Substitutions in an antibody Fv modelled against endoribonuclease YoeB

Target, endoribonuclease YoeB (residues unprefixed): MKQSNWQVKMVRSARGDLKKVRQSYLRDTFSEILATLKTNPFEETQSFEKLTPPAAGKYSRRLNGQHRVVYKVDKAKQIVTILSLSAWPHYK

Starting Fv (heavy chain H:, light chain L:, each numbered sequentially): VH: EVQLVQSGRGLVRPGGSLRLSCAASGFTFSKHYMSWVRQGPGMGLEWVSTINPSGTLIYYVDSVKGRFTISRDNSKDTLFLHMTSLRAEDTAVYYCAKRLDIDGDSRYLDSWGQGTLVTVSS VL: DIVMTQSPSTLSASVGDRVTITCRASQSIGIFLAWYQQKPGKAPKLLMYKANILHTGVPSRFSGSGSGTEFTLTISSLQTDDFATYYCQKHSVGRYTFGPGTKVEIK

Structure prediction before any mutation:
């Protein structure tokens, strides 16, 4: 079932990157990703990907060809926590 | 091959209502953002509305808010635009279009329907 | 809101000419600009995205350049199939903004 009211939080270590993103041409792309996370963090857009290992419960969406928003989801509390806004290799 | 086949032309009086449809094939409709773009006689392109795959995020140009409703039926691969309180300035060719999403940052309209002429006149 | 402008509004050219069309944004949009071609009576067709990446099936005589606030579309040797109106477009949070268009017509 669709979940349309998710709380989005961000870890402290990612907040410096948020300022950089909002001051760049990526600001609109991030705003679209944030809107998606608030309504459905599993929507298969923006190069949505469940990261390896699957048990870690981590996901990503692309800001551009080099940068990703990495986040985790607590389905029970309907909380999305953004872990990173920078370019990361795929987790193994 | 991607195809977007739109409903036929509509003629309506000011204040009237009309529902446009756009039937999709050749791609996984339920995974794509869809948009409506219109073009008045002799005019440029004007974006009208956008809907995300699940229908939970919807955007409108200010001039149509409260009068137009975008919707989709993913079980029938069909996009709709329900127009009410129509005005003469809504006269245009209405195109449906599919969003390209190659690497998460490509938000461009790569496939377009043939257009539906909507004429609003007394 | 970001305003998109295009110049010239109309351009007359002959087959074989090199044609350049300019699009300007009122504030930086990075490389996130697309170009569309529209022929009379037809739907628009995506030509390029990310300022200079050709969409599938677009002839190599089309090229794009620019970033930030100024972008150009170039047709290196105009063909009869290229007489059309060209629109630039940027994206902002589910919304699209098109430039006013540049009509390329036979001289």
């Amino acid at each position: 079932m669709k979940q349309s009211n998710w709380q989005v939080k961000m870890v402290r270590s990612a907040r410096g990157d948020l300022k950089k993103v909002r001051q760049s041409y990526l600001r609109d792309t991030f705003s679209e990703i944030l809107a998606t996370l608030k309504t459905n963090p599993f929507e298969e857009t923006q190069s949505f990907e469940k990261l390896t290992p699957p048990a870690a419960g981590k996901y990503s969406r692309r800001l551009n060809g080099q940068h990703r928003v990495v986040y985790k989801v607590d389905k029970a509390k309907q909380i999305v926590t953004i872990l990173s806004l920078s370019a990361w290799p795929h987790y193994k | 091959e991607v195809q977007l086949v739109q409903s036929g032309r509509g003629l309506v009086r000011p204040g009237g209502s009309l529902r446009l449809s756009c039937a999709a094939s050749g791609f996984t409709f339920s995974k794509h953002y869809m948009s409506w773009v219109r073009q008045g006689p002799g005019m440029g392109l004007e974006w009208v509305s956008t809907i995300n795959p699940s229908g939970t995020l919807i955007y409108y140009v200010d001039s149509v808010k409260g009068r137009f409703t975008i919707s989709r039926d993913n079980s029938k691969d069909t996009l709709f635009l329900h127009m009410t309180s129509l005005r003469a300035e809504d006269t245009a060719v209405y195109y449906c279009a599919k969003r390209l999403d190659i690497d998460g940052d490509s938000r461009y309209l790569d496939s377009w329907g043939q257009g539906t002429l909507v004429t609003v006149s007394s | 809101d970001i305003v998109m402008t295009q110049s010239p509004s109309t351009l007359s050219a002959s087959v074989g000419d090199r044609v350049t069309i300019t699009c300007r944004a009122s504030q930086s949009i990075g490389i996130f600009l697309a170009w569309y071609q529209q022929k009379p009576g037809k739907a628009p067709k995506l030509l390029m995205y990310k300022a200079n990446i050709l969409h599938t099936g677009v002839p190599s005589r089309f090229s794009g350049s620019g970033s930030g606030t100024e972008f150009t579309l170039t047709i290196s040797s105009l063909q009869t199939d290229d007489f059309a109106t060209y629109y630039c477009q940027k994206h902002s949070v589910g919304r699209y903004t098109f430039g006013p268009g540049t009509k390329v017509e036979i001289k």

All structures and binding outcomes here were predicted by computer, not measured.

1. The first variant combined H:Pro53Ser, L:Ile29Leu and L:Gly94Asn. In CDR-H2, H:Pro53 had rested against the target's Glu43 and Thr45, while L:Ile29 grazed Tyr25 and L:Gly94 grazed Glu32. Predicted binding strength shrank sharply, and the starting design remained the incumbent. No reliable complex emerged. Losing proline's rigid ring may have loosened its loop, but any of the three substitutions could have been responsible.

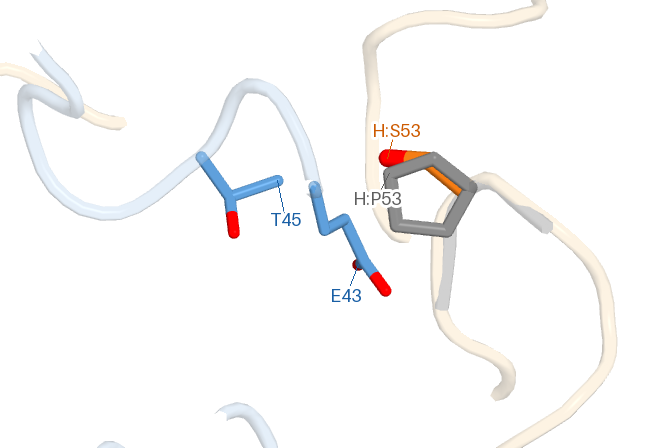
H:Pro53Ser beside Glu43 and Thr45, with the old side chain gray, the new one orange and target residues blue. In every panel, a dashed line is a polar contact in that particular model; only those that persist from model to model count as bonds in the text.

2. L:Ile29Val and L:Val93Asp replaced a residue skimming Tyr25 and a CDR-L3 valine lying against Asp28 and Ser31. The pair seemed, in the model, to hurt binding badly. The complex could not be placed with confidence. Trimming L:Ile29 might have disturbed CDR-L1, or the aspartate might have repelled Asp28; this variant could not separate the two.

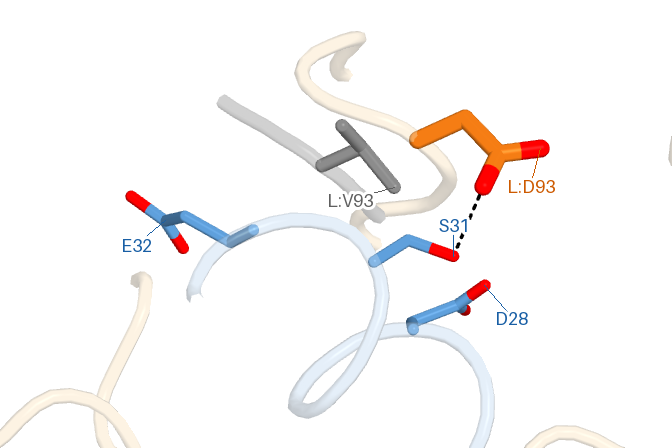
L:Val93Asp near Asp28, Ser31 and Glu32.

3. H:Asp101Phe and L:Gly94Leu altered a CDR-H3 residue hydrogen-bonded to the Gln46 backbone and the glycine near Glu32. So edited, the binder was predicted to bind far less strongly. Its position was uncertain. Both substitutions brought hydrophobic bulk toward polar groups, a plausible mismatch.

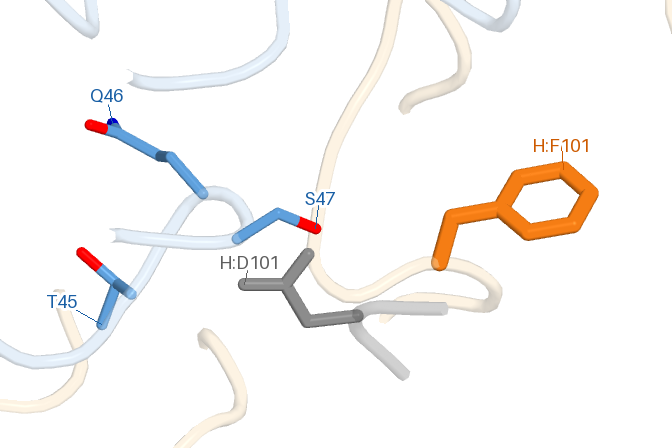
H:Asp101Phe near Thr45, Gln46 and Ser47.

4. Next came H:Tyr33Arg and H:Gly104Gln. The CDR-H1 tyrosine had leaned on Thr45, and the CDR-H3 glycine lay lightly against Thr29, Gln46, Ser47 and Arg62. Computed binding strength fell steeply, with no trustworthy arrangement of the partners. A glycine with so many neighbours may have had no room for a side chain, although the arginine could also have contributed.

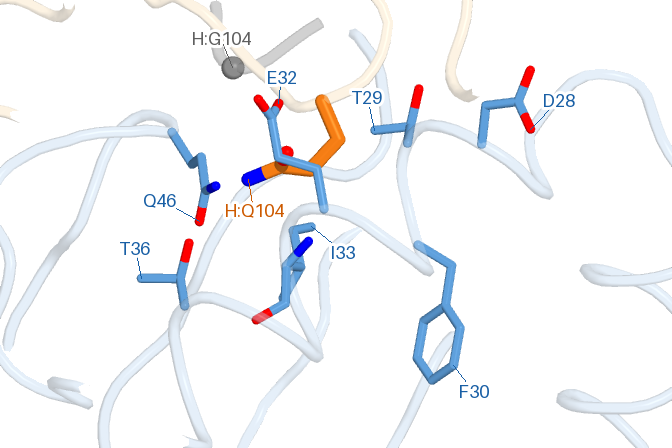
H:Gly104Gln overlaid on the incumbent's pose, near Thr29, Glu32, Ile33 and Gln46.

5. H:Tyr33Asn revisited the Thr45 contact, and H:Arg107Lys changed a CDR-H3 residue that lay against Glu32 and formed a salt bridge with it. The modelled effect was about neutral, so the incumbent stayed. Lysine kept both interactions, suggesting that either positive side chain could serve. Asparagine only brushed Thr45, a loss perhaps offset by a new hydrogen bond from the H:Ser54 backbone to Glu43.

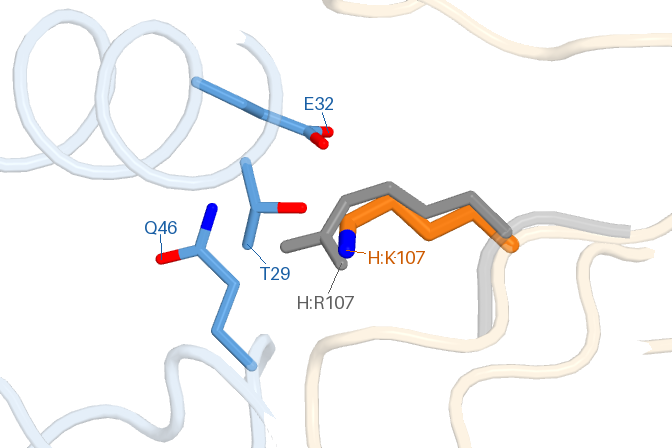
H:Arg107Lys with Thr29, Glu32 and Gln46.

6. This variant carried H:Tyr59Ile, H:Gly104Asn and L:Gln27Thr. H:Tyr59 had just reached Ala35, H:Gly104 sat between Thr29 and Arg62, and L:Gln27 hydrogen-bonded to Arg27. Binding was expected to be much weaker, and no dependable pose was found. Crowding at H:104 was again a candidate, as was threonine being too short to reach Arg27.

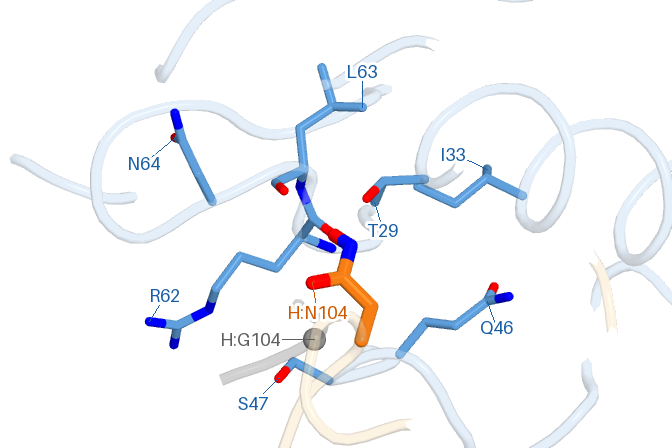
H:Gly104Asn among Thr29, Gln46, Ser47, Arg62 and Leu63.

7. H:Tyr33Ala, L:Ser92Gly and L:Val93Phe changed the contact with Thr45, a hydrogen bond to Asp28, and the packing against Asp28 and Ser31, respectively. Predicted strength dropped a long way. The model settled on no convincing complex. Since H:33 had already tolerated a smaller residue, suspicion leaned toward CDR-L3, which lost a hydroxyl and gained a large ring beside an acidic residue.

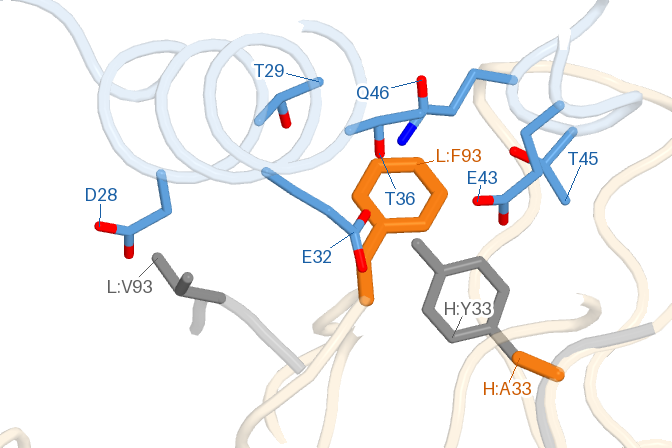
L:Val93Phe and H:Tyr33Ala overlaid on the incumbent's pose, near Asp28, Glu32 and Thr45.

8. H:Asp101Asn and H:Asp105Asn neutralised CDR-H3 residues touching the Gln46 backbone and Asn64, while L:Ser28Gln lengthened a residue grazing Arg27. The set appeared binding-neutral in the prediction and was not kept. H:Asn105 touched Thr29 and Asn64 and hydrogen-bonded to Thr29 and the Leu63 backbone. However, H:Asn101 lost the bond to Gln46 and L:Gln28 held no lasting contact, so gains and losses may have cancelled.

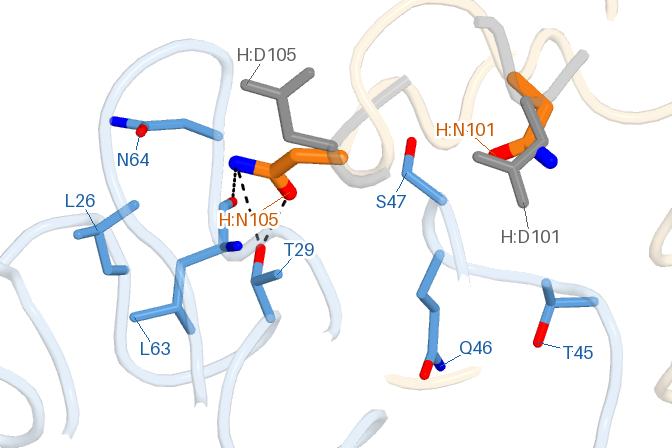
H:Asp105Asn and H:Asp101Asn near Thr29, Gln46, Leu63 and Asn64.

9. H:Asp105Leu, L:Phe32Tyr and L:Gly94Lys replaced residues that lay on Asn64, lay on Tyr25 and Leu26, and grazed Glu32, respectively. The binder was predicted to bind less strongly. The leucine spread across Leu26, Thr29, Leu63 and Asn64, but the tyrosine kept only Tyr25 and the lysine found no stable partner. The broader packing apparently did not compensate for costs elsewhere, perhaps including the loss of glycine's flexibility.

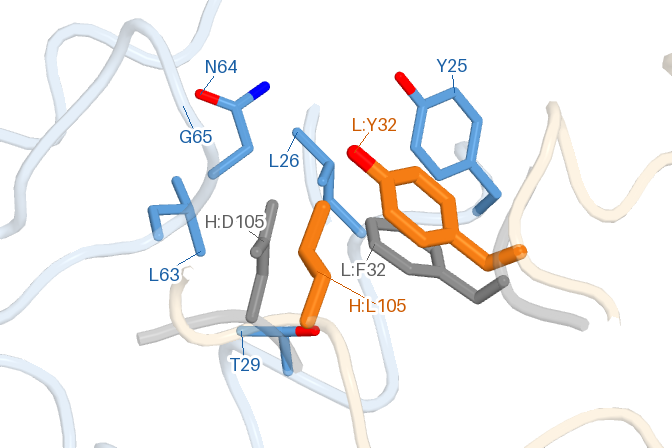
H:Asp105Leu and L:Phe32Tyr near Tyr25, Leu26, Thr29, Leu63 and Asn64.

10. H:Leu57Phe enlarged a CDR-H2 residue resting on Ala35 and Thr39 of the target helix, and H:Arg99Gln replaced a salt-bridge partner of Glu32. Modelled binding strength shrank greatly, and the docking was unreliable. Neutral glutamine could not preserve the charge pair, a likely cost, though the ring may also have fitted poorly.

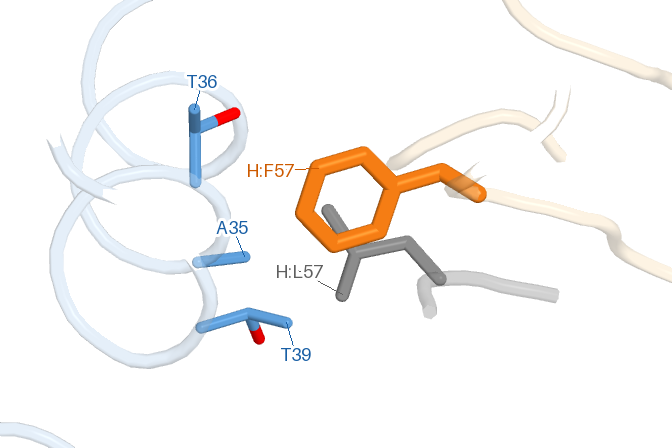
H:Leu57Phe beside Ala35, Thr36 and Thr39.

11. H:Thr56Val changed a CDR-H2 residue touching Lys2, and L:Val93Asp again replaced the valine against Asp28 and Ser31. The pair seemed to help predicted binding greatly, and this variant became the incumbent. H:Val56, with a methyl in place of a hydroxyl, settled against Gln3 and Thr39. L:Asp93 lay against Asp28 and Glu32 despite their like charges, while the backbones of L:Ser92 and L:Gly94 gained hydrogen bonds to Thr29 and Glu32. A better-seated CDR-L3 may have outweighed the repulsion. The aspartate alone thus seemed an unlikely explanation for variant 2.

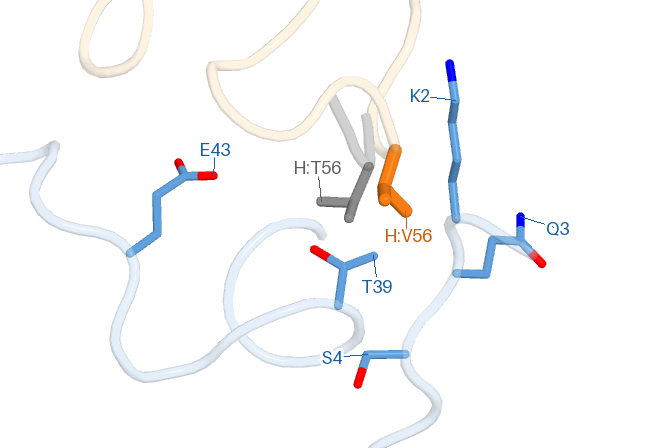
H:Thr56Val near Lys2, Gln3 and Thr39.

12. H:Lys31Arg, H:Asp105Pro and H:Ser106Gly followed. The CDR-H1 lysine had paired with Glu44, the aspartate touched Asn64 and hydrogen-bonded to the Gly65 backbone, and the serine had no consistent contact. The variant was predicted to bind more strongly and became the incumbent. The pose shifted: arginine kept the salt bridge and added Thr45, proline lay against Tyr25 and Leu26, and glycine stayed clear of the target. H:Leu57 gained packing on Glu32, and H:Arg107 and L:Ser28 hydrogen-bonded to Thr29 and Tyr25. Meanwhile H:Tyr33 lost its packing on Thr45, and H:Asn52 and H:Pro53 lost their hold on Glu43. Proline and glycine may together have shaped a turn suited to the hydrophobic patch.

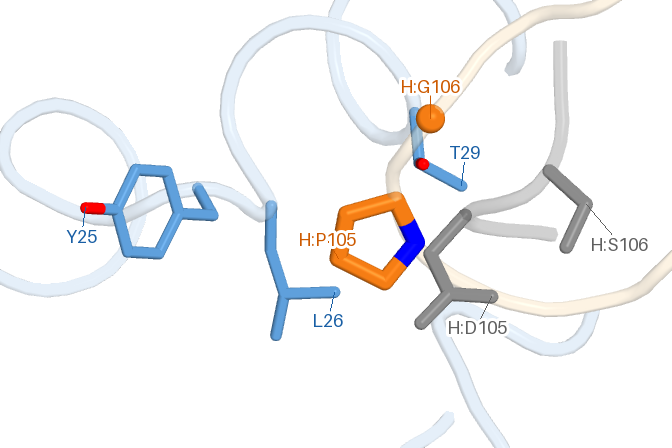
H:Asp105Pro and H:Ser106Gly near Tyr25, Leu26 and Thr29, with the old binder overlaid on the new pose.

13. H:Asn52Phe and L:Ile29Tyr put rings in place of a residue now free of the target and one skimming Tyr25. Computed binding strength declined sharply, and the incumbent stood. The rings reached Glu32 and Arg27, and H:Tyr33 and L:His91 gained hydrogen bonds to Gln46 and Asp28. Yet three recent gains vanished: H:Arg31 on Thr45, H:Leu57 on Glu32 and L:Ser28 on Tyr25. The added bulk probably displaced better contacts.

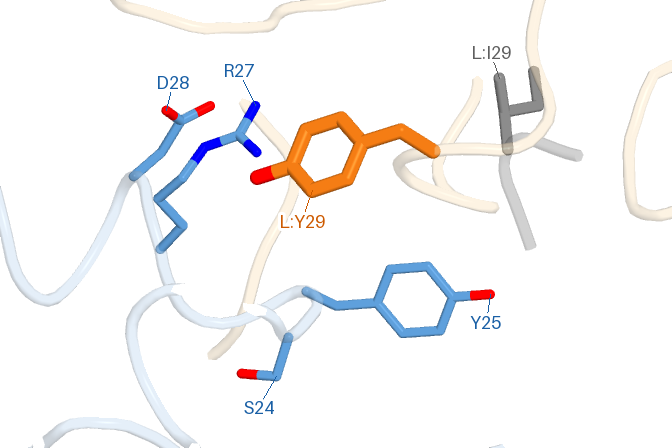
L:Ile29Tyr near Ser24, Tyr25, Arg27 and Asp28.

14. H:Asp101Glu lengthened a residue that no longer held the target, and L:Ser92Ala removed a hydroxyl from one grazing Arg27 and Asp28. The pair appeared to help binding in the model, making this variant the incumbent. Glutamate still made no regular contact and alanine grazed the same two residues, so the contacts did not explain the gain.

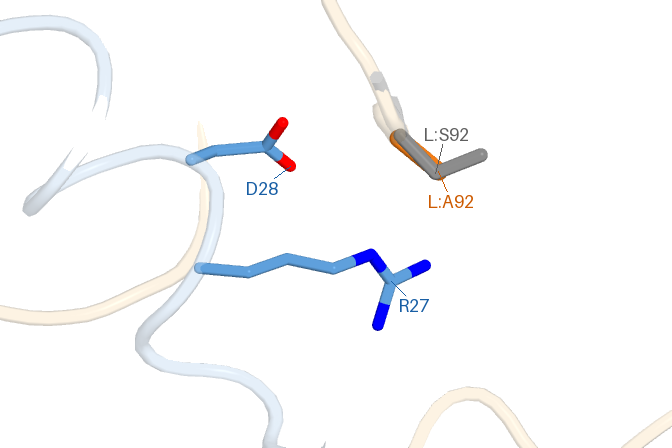
L:Ser92Ala beside Arg27 and Asp28.

15. This variant combined H:Pro105Asn, L:Ser28Phe and L:Asp93Tyr. Proline had lain on Tyr25 and Leu26, and serine hydrogen-bonded to Tyr25. Aspartate formed a salt bridge with Arg27, while its backbone hydrogen-bonded to the like-charged Asp28. Much weaker binding was predicted, without a credible pose. Each substitution removed chemistry suited to its partner, so the blame could not be apportioned.

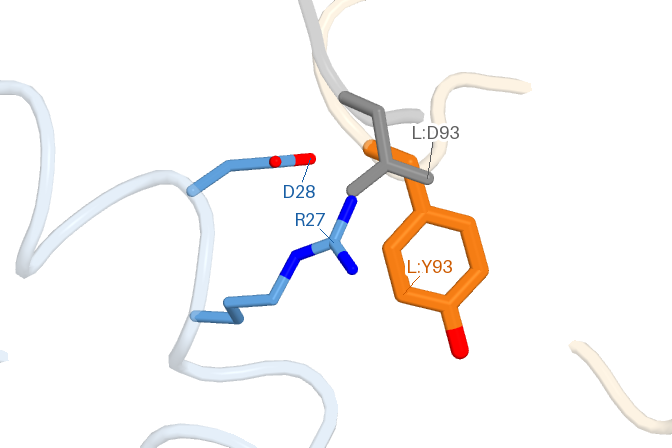
L:Asp93Tyr beside Arg27 and Asp28.

The best design was variant 14, with a confidently modelled interface and far stronger predicted binding than the start. It carried H:Lys31Arg, H:Thr56Val, H:Asp101Glu, H:Asp105Pro, H:Ser106Gly, L:Ser92Ala and L:Val93Asp.

Final sequence: VH: EVQLVQSGRGLVRPGGSLRLSCAASGFTFSRHYMSWVRQGPGMGLEWVSTINPSGVLIYYVDSVKGRFTISRDNSKDTLFLHMTSLRAEDTAVYYCAKRLEIDGPGRYLDSWGQGTLVTVSS VL: DIVMTQSPSTLSASVGDRVTITCRASQSIGIFLAWYQQKPGKAPKLLMYKANILHTGVPSRFSGSGSGTEFTLTISSLQTDDFATYYCQKHADGRYTFGPGTKVEIK

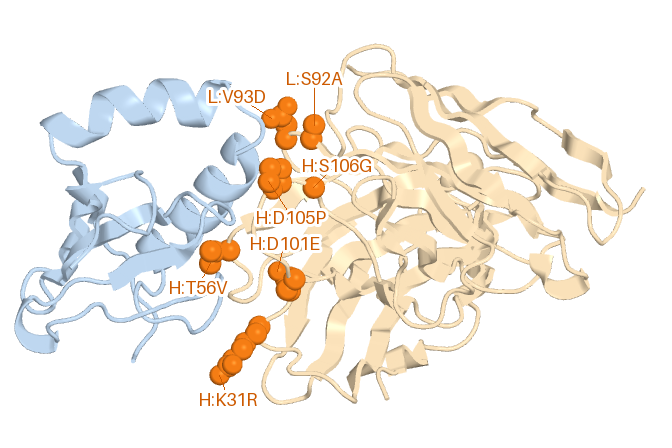
The final complex, with the target pale blue, the binder pale orange and side chains that differ from the start as orange spheres.

The predictions favored a binder that met the target's charges with their opposites: H:Arg99 and H:Arg107 at Glu32, H:Arg31 at Glu44, H:Asp103 at Arg62 and L:Asp93 at Arg27. Modest hydrophobic side chains at H:56 and H:57 suited the helix around Ala35 and Thr39. H:Pro105 covered Tyr25 and Leu26, with L:Phe32 packing on Tyr25 and L:Ser28 hydrogen-bonding to it. Glycine suited H:104, where the final backbone bonded to Thr29 and Leu63.

The predictions argued against replacing H:Gly104, L:Gly94 or L:Ile29, neutralising H:Arg99, or adding aromatic bulk at H:52, H:57, H:101, L:28 or L:93. Because every variant combined substitutions, these remained inferences from groups rather than verdicts on single residues.